Researcher: The target is an LptE family protein.

Target sequence: MILGVLAASLAACGYRLAGQSTKLPDPVRTIAIPVFANDTAEPDLELTVTRAVTEKFQHDGRLAVVPSAGADSVLTATITGYTLEPMAYDAENKATQYRVRLKVKIKFEDKVGQGVAIERAVNAQWDYKLGASITQAETARQDAIIEAARYLGDRLIGLLLEGF

Starting binder: SDEKKRELKAILEKLAELVKDEPALLVMVKQGYRMVERLNPGKPEHVSRVNTYFDILMQALVEWAENQPEPSLEVIALAEELVRVAAQ

Co-folded model of the target and the binder:
């Protein structure tokens, strides 16, 4: 009975389940996340990163992700760096593991409160191992970009909604 | 320079036609083309990233070309030219 009432409360709410409190002013309920600008040579990075960040905010649920028109807040960002660094080598000095690093400069603007803007540089990274072939290595690199972008989304949620 | 970028694009267009029936290679060639479009030669990070990518792409193209029933010398030559032009 108690578990059923609790489950019905969760199902019945328009509430966000994870992290029900934020450091944002009370009138901020929605966020717009326009496609990130991409200042790197890596193509399509802006689409991959924006999607991953948007999905993290949607999953978090404390702010509803909406189009820019009428949003209570806007997160704009520029991807300023993409690097790929060898991290481990085999006995023949061939790289066997790489690190993807993303550097992103964000600006968060509160449109309904005091007009507070937060500007911050945020880094995210993800390590991956090379596969048996060059084409498998490219797939692994693309997957690592997605994982780094997901980590970036977690970092942004922490920064904007939790204060760290 | 604009001239270098035009030359790289031309090589990549030829490669794309030659490997159009090889989906994995075609994806890599098209990725290289888009990287050249975004290349700012005044940014060392861009140049380094493109050069590293073209080394990887060349290795993939040469490996594929040499393992065909009739090895494609044209693909090998273009792949080597791509790296040479990028390094200029």
């Amino acid at each position: 009975m108690i578990l059923g009432v609790l489950a019905a409360s969760l199902a019945a709410c328009g509430y966000r389940l994870a992290g029900q409190s934020t450091k944002l002013p009370d009138p901020v309920r929605t966020i717009a996340i326009p496609v990130f600008a991409n200042d790197t040579a890596e193509p399509d990075l802006e689409l991959t990163v924006t999607r991953a960040v948007t999905e993290k905010f949607q999953h978090d649920g404390r702010l509803a992700v909406v189009p820019s028109a009428g949003a209570d807040s806007v997160l704009t960002a520029t991807i300023t760096g993409y690097t790929l660094e060898p991290m481990a080598y085999d006995a023949e000095n061939k790289a066997t593991q790489y690190r993807v690093r993303l550097k992103v400069k964000i600006k968060f603007e509160d449109k309904v409160g005091q007009g507070v803007a937060i500007e911050r540089a945020v880094n995210a990274q993800w390590d991956y191992k090379l596969g048996a072939s060059i084409t498998q290595a490219e797939t692994a690199r693309q997957d690592a970009i997605i994982e780094a972008a997901r980590y970036l989304g977690d970092r942004l949620i922490g920064l904007l909604l939790e204060g760290f | 320079s604009d001239e270098k970028k035009r030359e790289l694009k031309a090589i990549l267009e030829k490669l794309a036609e030659l490997v159009k029936d090889e989906p994995a290679l075609l994806v890599m060639v098209k990725q290289g083309y888009r990287m050249v479009e975004r290349l700012n030669p005044g940014k060392p990070e861009h140049v380094s990233r493109v050069n590293t990518y073209f080394d990887i792409l060349m290795q993939a193209l040469v490996e594929w070309a040499e393992n065909q029933p009739e090895p494609s010398l044209e693909v090998i030559a273009l792949a080597e030219e791509l790296v040479r032009v990028a390094a200029q």

Modeller: All structures and binding effects here come from computation rather than measurement.

Researcher: The first mutant is M35F/H46M/I56E. The binder's M35 rests on target P43, H46 lies against target T40 and A41 and hydrogen-bonds to the D39 backbone, and I56 grazes target I134. What happens?

Modeller: Computed binding goes down, so the starting design remains the running best. No reliable pose emerges. Methionine cannot replace the histidine's hydrogen bond, which may matter, but any of the three edits could be responsible.

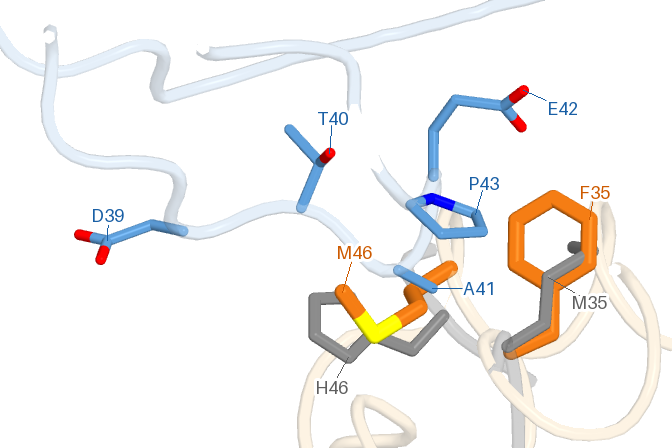
M35F and H46M are overlaid on the earlier pose near target D39, T40, A41 and P43, with old side chains gray, new ones orange and target residues blue. These views use one predicted model apiece and draw its polar contacts as dashes; some don't hold up in repeat predictions, and the text doesn't count them.

Researcher: What about A24G/R34Y/I56L? Binder R34 touches target P43 and forms a salt bridge with D44, while A24 and I56 skim target T135 and I134, respectively.

Modeller: It is predicted to be deleterious and is dropped. Its placement is uncertain. Tyrosine gives up the charge pairing and glycine tends to loosen a helix, so either may contribute.

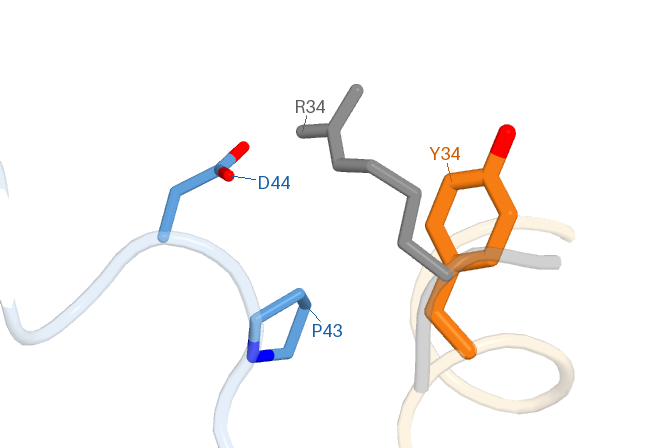
R34Y is shown beside target P43 and D44.

Researcher: And E63L alone? This glutamate on binder helix 3 only brushes target I134.

Modeller: That brings a predicted loss, so E63 stays. The mutant has no dependable pose, and so slight an original contact does not explain the result.

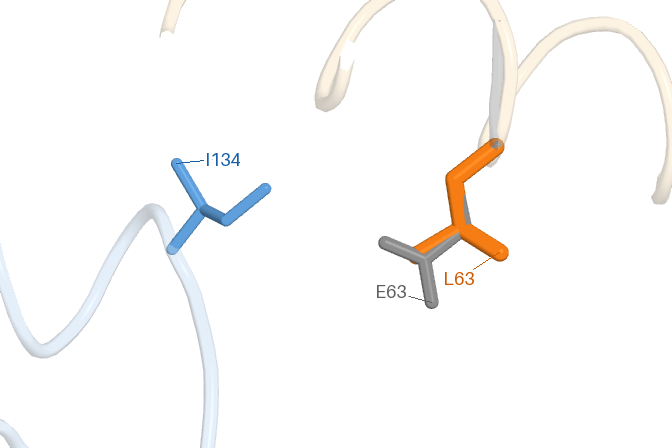
E63L is overlaid on the earlier pose beside target I134.

Researcher: Q31M changes a glutamine on binder helix 2 that hydrogen-bonds to target E42 and leans on P43. How does it fare?

Modeller: Computed binding goes up, and this mutant becomes the running best. M31 keeps the P43 contact without the hydrogen bond, while binder R38 stops packing against target N38. A flexible, nonpolar side chain probably suits the proline ring well enough to outweigh the lost bond.

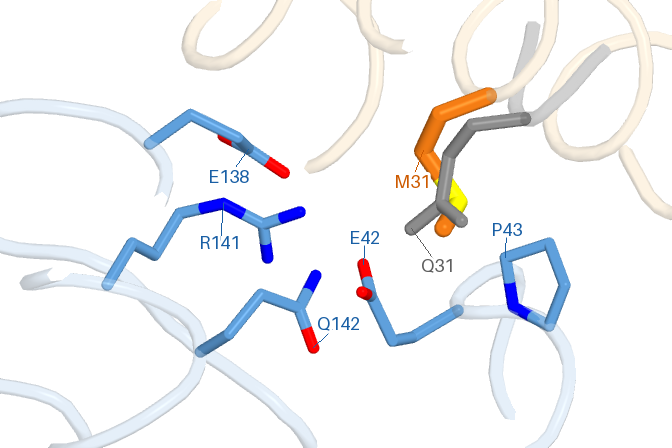
Q31M is shown with target E42, P43, E138, R141 and Q142.

Researcher: On that background, what does E45A do? Binder E45, on helix 3, meets target G81 and hydrogen-bonds to the Y82 backbone.

Modeller: It is predicted to be neutral and is not carried forward. A45 makes no lasting target contact, and binder R38 regains its packing against target N38. The glutamate's contacts seem to add little overall, perhaps because water serves that side chain about as well.

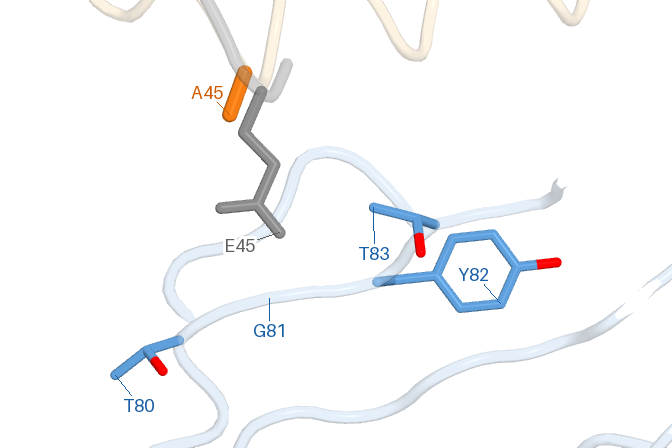
E45A is shown near target G81, Y82 and T83.

Researcher: What if M31K replaces the binder methionine lying against target P43?

Modeller: The edit is predicted to be deleterious, so M31 stays. No clear binding arrangement emerges. Lysine has similar reach, which suggests that its charged tip is a poor match for this spot by the proline.

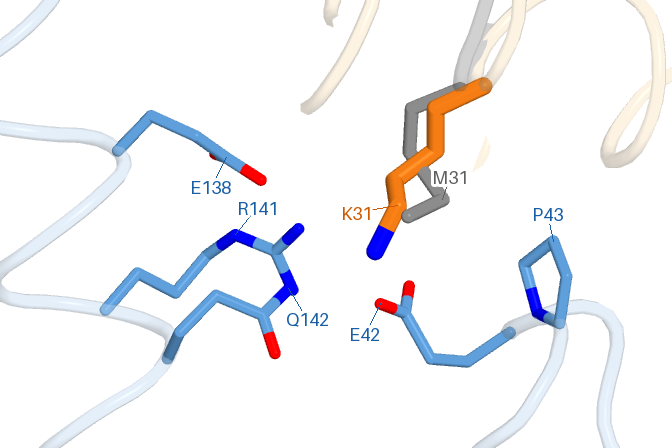
M31K is shown with target E42, P43 and R141.

Researcher: Consider A24M/R38T/Y53H. Binder A24 touches target T135, and Y53 just reaches target E138 and R141. Binder R38 hydrogen-bonds to the target backbone at N38 and T40 and lies across A41 and P43.

Modeller: Computed binding goes down sharply, and the running best is unchanged. The pose is unresolved. Threonine is probably too short to reproduce the arginine's hold on the target loop, although the other edits may share the blame.

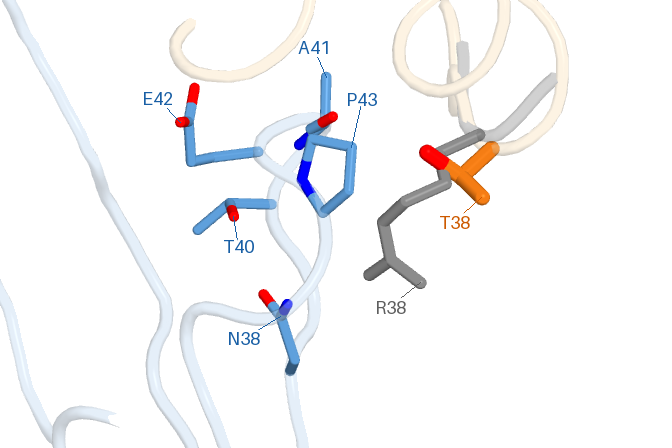
R38T is overlaid on the earlier pose near target N38, T40, A41 and P43.

Researcher: What about R38D alone, changing that same helix 2 arginine, with its bonds to target N38 and T40?

Modeller: A large predicted loss follows, so R38 is kept. The mutant cannot be placed reliably, but this time the effect belongs to one position. Aspartate is short and cannot donate hydrogen bonds to backbone carbonyls. Its charge may also be repelled by a target loop carrying D39, E42 and D44.

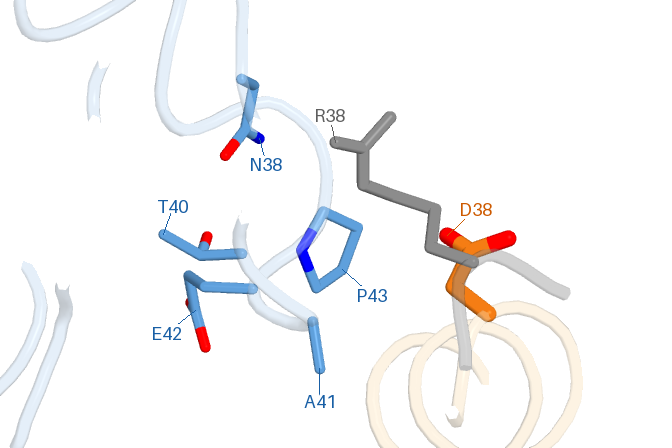
R38D is shown beside target N38, T40, A41 and P43.

Researcher: How does A24Q/M28Q/V50L do? Binder A24 and M28 sit against target T135 and I134, respectively, and V50 has a glancing contact with target A41.

Modeller: It is predicted to be strongly deleterious and is set aside. With no trustworthy pose, I can only infer that the glutamines suit the target's I134 loop poorly, or that the larger leucine crowds its neighbours.

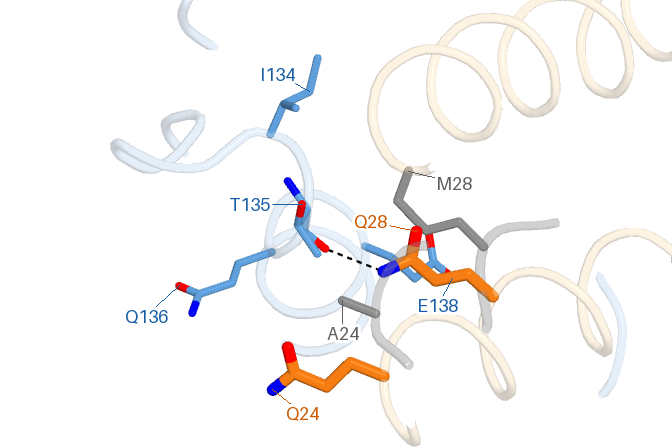
M28Q and A24Q are shown near target I134, T135 and E138.

Researcher: And L25V/E45L/H46N? Binder L25 contacts target I134, E45 meets target G81 and the Y82 backbone, and H46 engages target D39, T40 and A41.

Modeller: Computed binding goes down steeply, and none of these edits is kept. The new contacts are uncertain. Since alanine is tolerated at binder position 45, losing the glutamate seems an insufficient explanation. Adding leucine there, or shrinking the side chain at 25 or 46, may matter more.

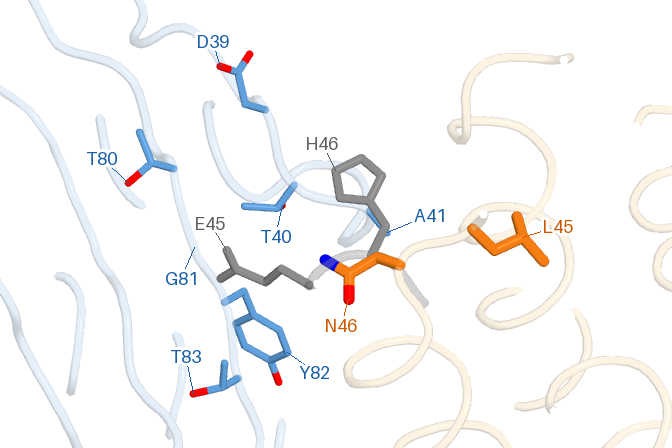
E45L and H46N are overlaid on the earlier pose near target D39, T40, G81 and Y82.

Researcher: R49F/Y53F/I56V falls entirely on binder helix 3. R49 forms a salt bridge with target E42 and touches Y82, while sitting near the positive target R141. Y53 grazes target E138 and R141, and I56 rests on target Y98. What is the result?

Modeller: A large predicted gain makes this the running best. F49 nestles against target A41, E42, Y82 and L84, F53 lies against target R141, and V56 keeps the Y98 contact. Binder T52 gains a contact with target Y98, and binder E63 settles onto target I134 as binder L25 leaves it. Phenylalanine at 49 plausibly fills a largely nonpolar patch between loop and strand while removing repulsion from R141, which could more than repay the lost salt bridge. Because the edits come together, none can take sole credit.

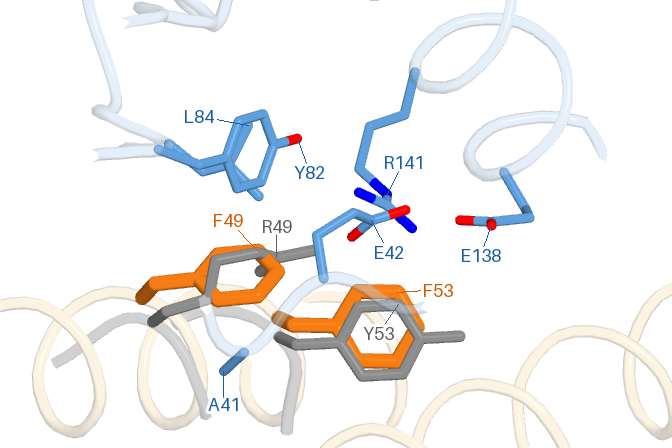
R49F and Y53F are shown with target A41, E42, Y82, L84, E138 and R141.

Researcher: From there, what does R34N/R38Q/F49Y do? Binder R34 pairs with target D44, R38 bonds to the target backbone at N38 and T40, and F49 occupies the patch you just described.

Modeller: It is predicted to be highly deleterious and is discarded. No convincing pose is available. Removing two arginines beside an acidic loop is likely costly, and tyrosine might bury a hydroxyl without a partner, but these effects cannot be separated.

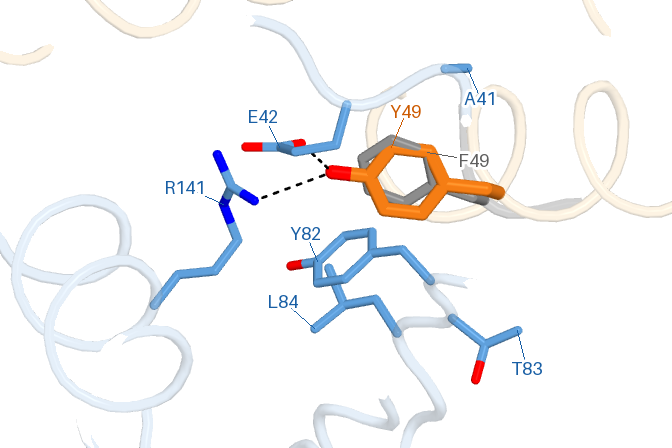
F49Y is shown among target A41, E42, Y82 and L84.

Researcher: Take M28E/E45W/E63K. Binder M28 now touches target E138, E45 lies along target G81 and T83 while bonding to the Y82 backbone, and E63 contacts target I134.

Modeller: The predicted loss is large, so the running best stands. The binding geometry is unclear. A glutamate at 28 could repel target E138, and tryptophan could be too bulky beside the strand, though neither idea is tested alone.

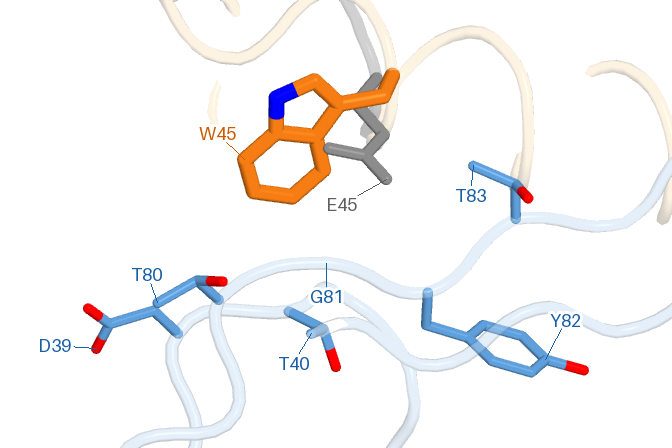
E45W is overlaid on the earlier pose near target G81, Y82 and T83.

Researcher: What about E63Y by itself, where the binder's glutamate meets target I134?

Modeller: Computed binding is about the same, and the edit is not adopted. Y63 also rests on I134, while binder A24 loses its contact with target T135. The ring appears to offer no net advantage.

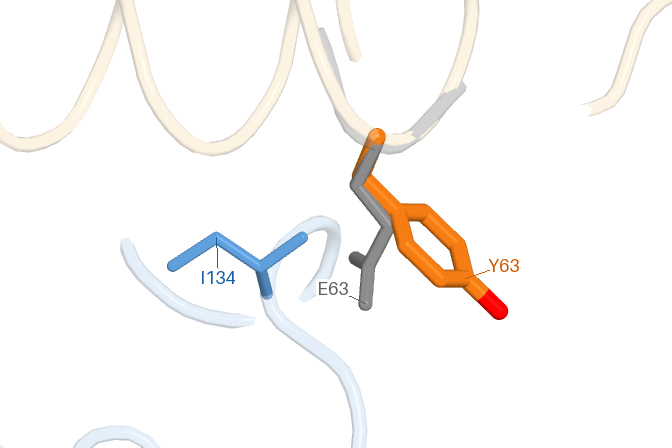
E63Y is shown beside target I134.

Researcher: How about R34K/R38L/T52K? Binder R34 contacts target P43 and D44, R38 spans target N38, T40, A41 and P43, and T52 sits against target L84 and Y98.

Modeller: Computed binding goes down a long way, and the mutant is dropped. Its pose is uncertain. Leucine cannot make the arginine's hydrogen bonds, which fits the other predicted losses involving position 38. Lysine at 52 may also bring an unwelcome charge to a nonpolar surface.

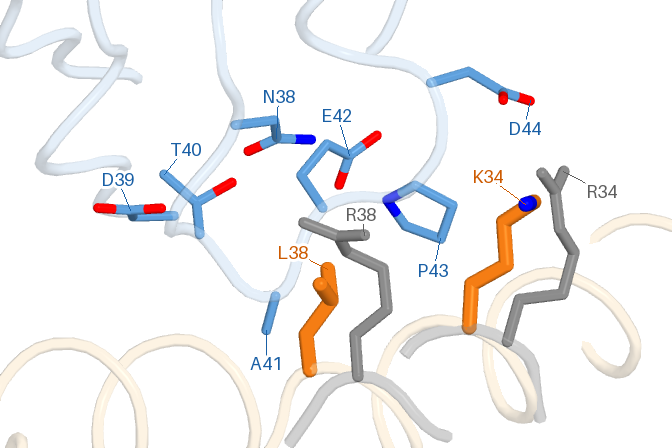
R38L and R34K are overlaid on the earlier pose along target N38 through D44.

Researcher: H46I changes only the helix 3 histidine that bonds to the target's D39 backbone and touches T40 and A41. What follows?

Modeller: It is predicted to be deleterious, so H46 stays. I46 retains only the T40 contact. Elsewhere, binder E45 gains a salt bridge with target K103, and binder V56 reaches target I134. These apparently fail to make up for the histidine's hydrogen bond and broader fit against the loop.

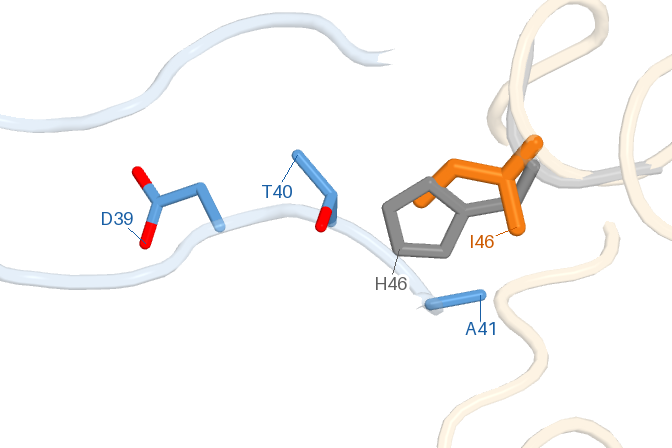
H46I is shown with target D39, T40 and A41.

Researcher: And E63W, putting tryptophan in place of the binder glutamate next to target I134?

Modeller: That is predicted to be neutral, and E63 remains. W63 touches both target I134 and T135, so covering more of this loop does not seem to help in itself.

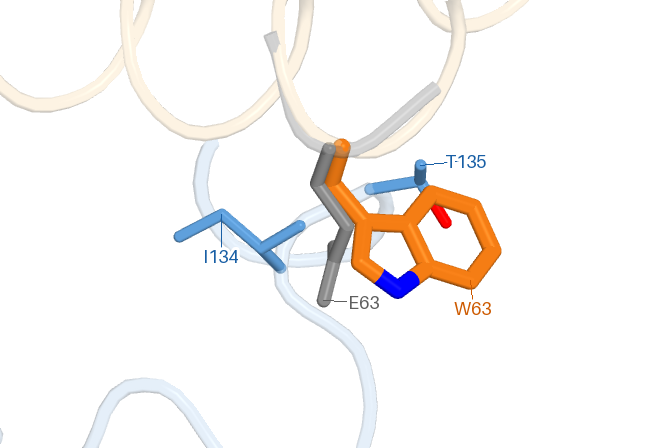
E63W is shown beside target I134 and T135.

Researcher: What does L25K/K43R/T52I do? Binder L25 skims target T135, K43 in a binder loop brushes target D39, and T52 lies against target L84 and Y98.

Modeller: It gives a predicted loss and is not kept. R43 adds hydrogen bonds to the target backbone at D39 and T80, I52 keeps the threonine's partners, and K25 still only skims T135. However, binder A24 and E63 lose their contacts with target T135 and I134. Loosening that end of the interface may outweigh the new bonds, but the responsible edit is unclear.

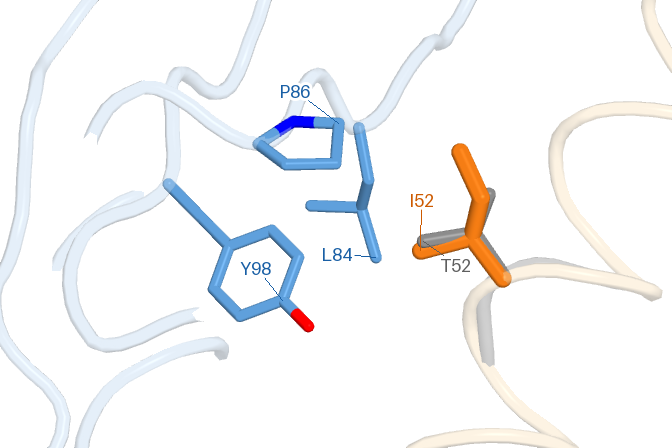
T52I is shown with target L84, P86 and Y98.

Researcher: Which design is best overall?

Modeller: The one carrying Q31M/R49F/Y53F/I56V, which has a confidently modelled interface and a large predicted gain over the start.

Final binder: SDEKKRELKAILEKLAELVKDEPALLVMVKMGYRMVERLNPGKPEHVSFVNTFFDVLMQALVEWAENQPEPSLEVIALAEELVRVAAQ

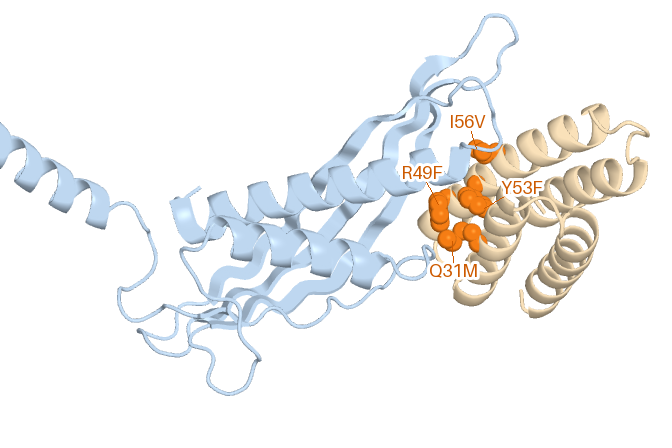
The whole final complex is shown with the target pale blue, the binder pale orange and the side chains that differ from the start as orange spheres.

Researcher: What does this target want from a binder?

Modeller: The predictions favor two helices that combine polar contacts to the target's N38 to D44 loop with nonpolar packing beside it. Binder R38 and H46 hydrogen-bond to that loop's backbone, and single edits support keeping both. Binder R34 pairs with target D44, though it is only changed alongside other residues. Against target P43, methionine at binder position 31 is preferred to glutamine or lysine.

On helix 3, the predictions favor F49, F53 and V56 as a set, covering target A41, E42, Y82, L84, R141 and Y98, with binder T52 alongside. Binder positions 45 and 63 allow some changes without benefit: alanine at 45, and tyrosine or tryptophan at 63, although leucine at 63 gives a predicted loss in the starting design.

The clearest things to avoid in the binder are aspartate at 38, lysine at 31 and isoleucine at 46. Combined edits also caution, less directly, against other replacements for R38, polar residues at 28 and positive charge at 49 or 52.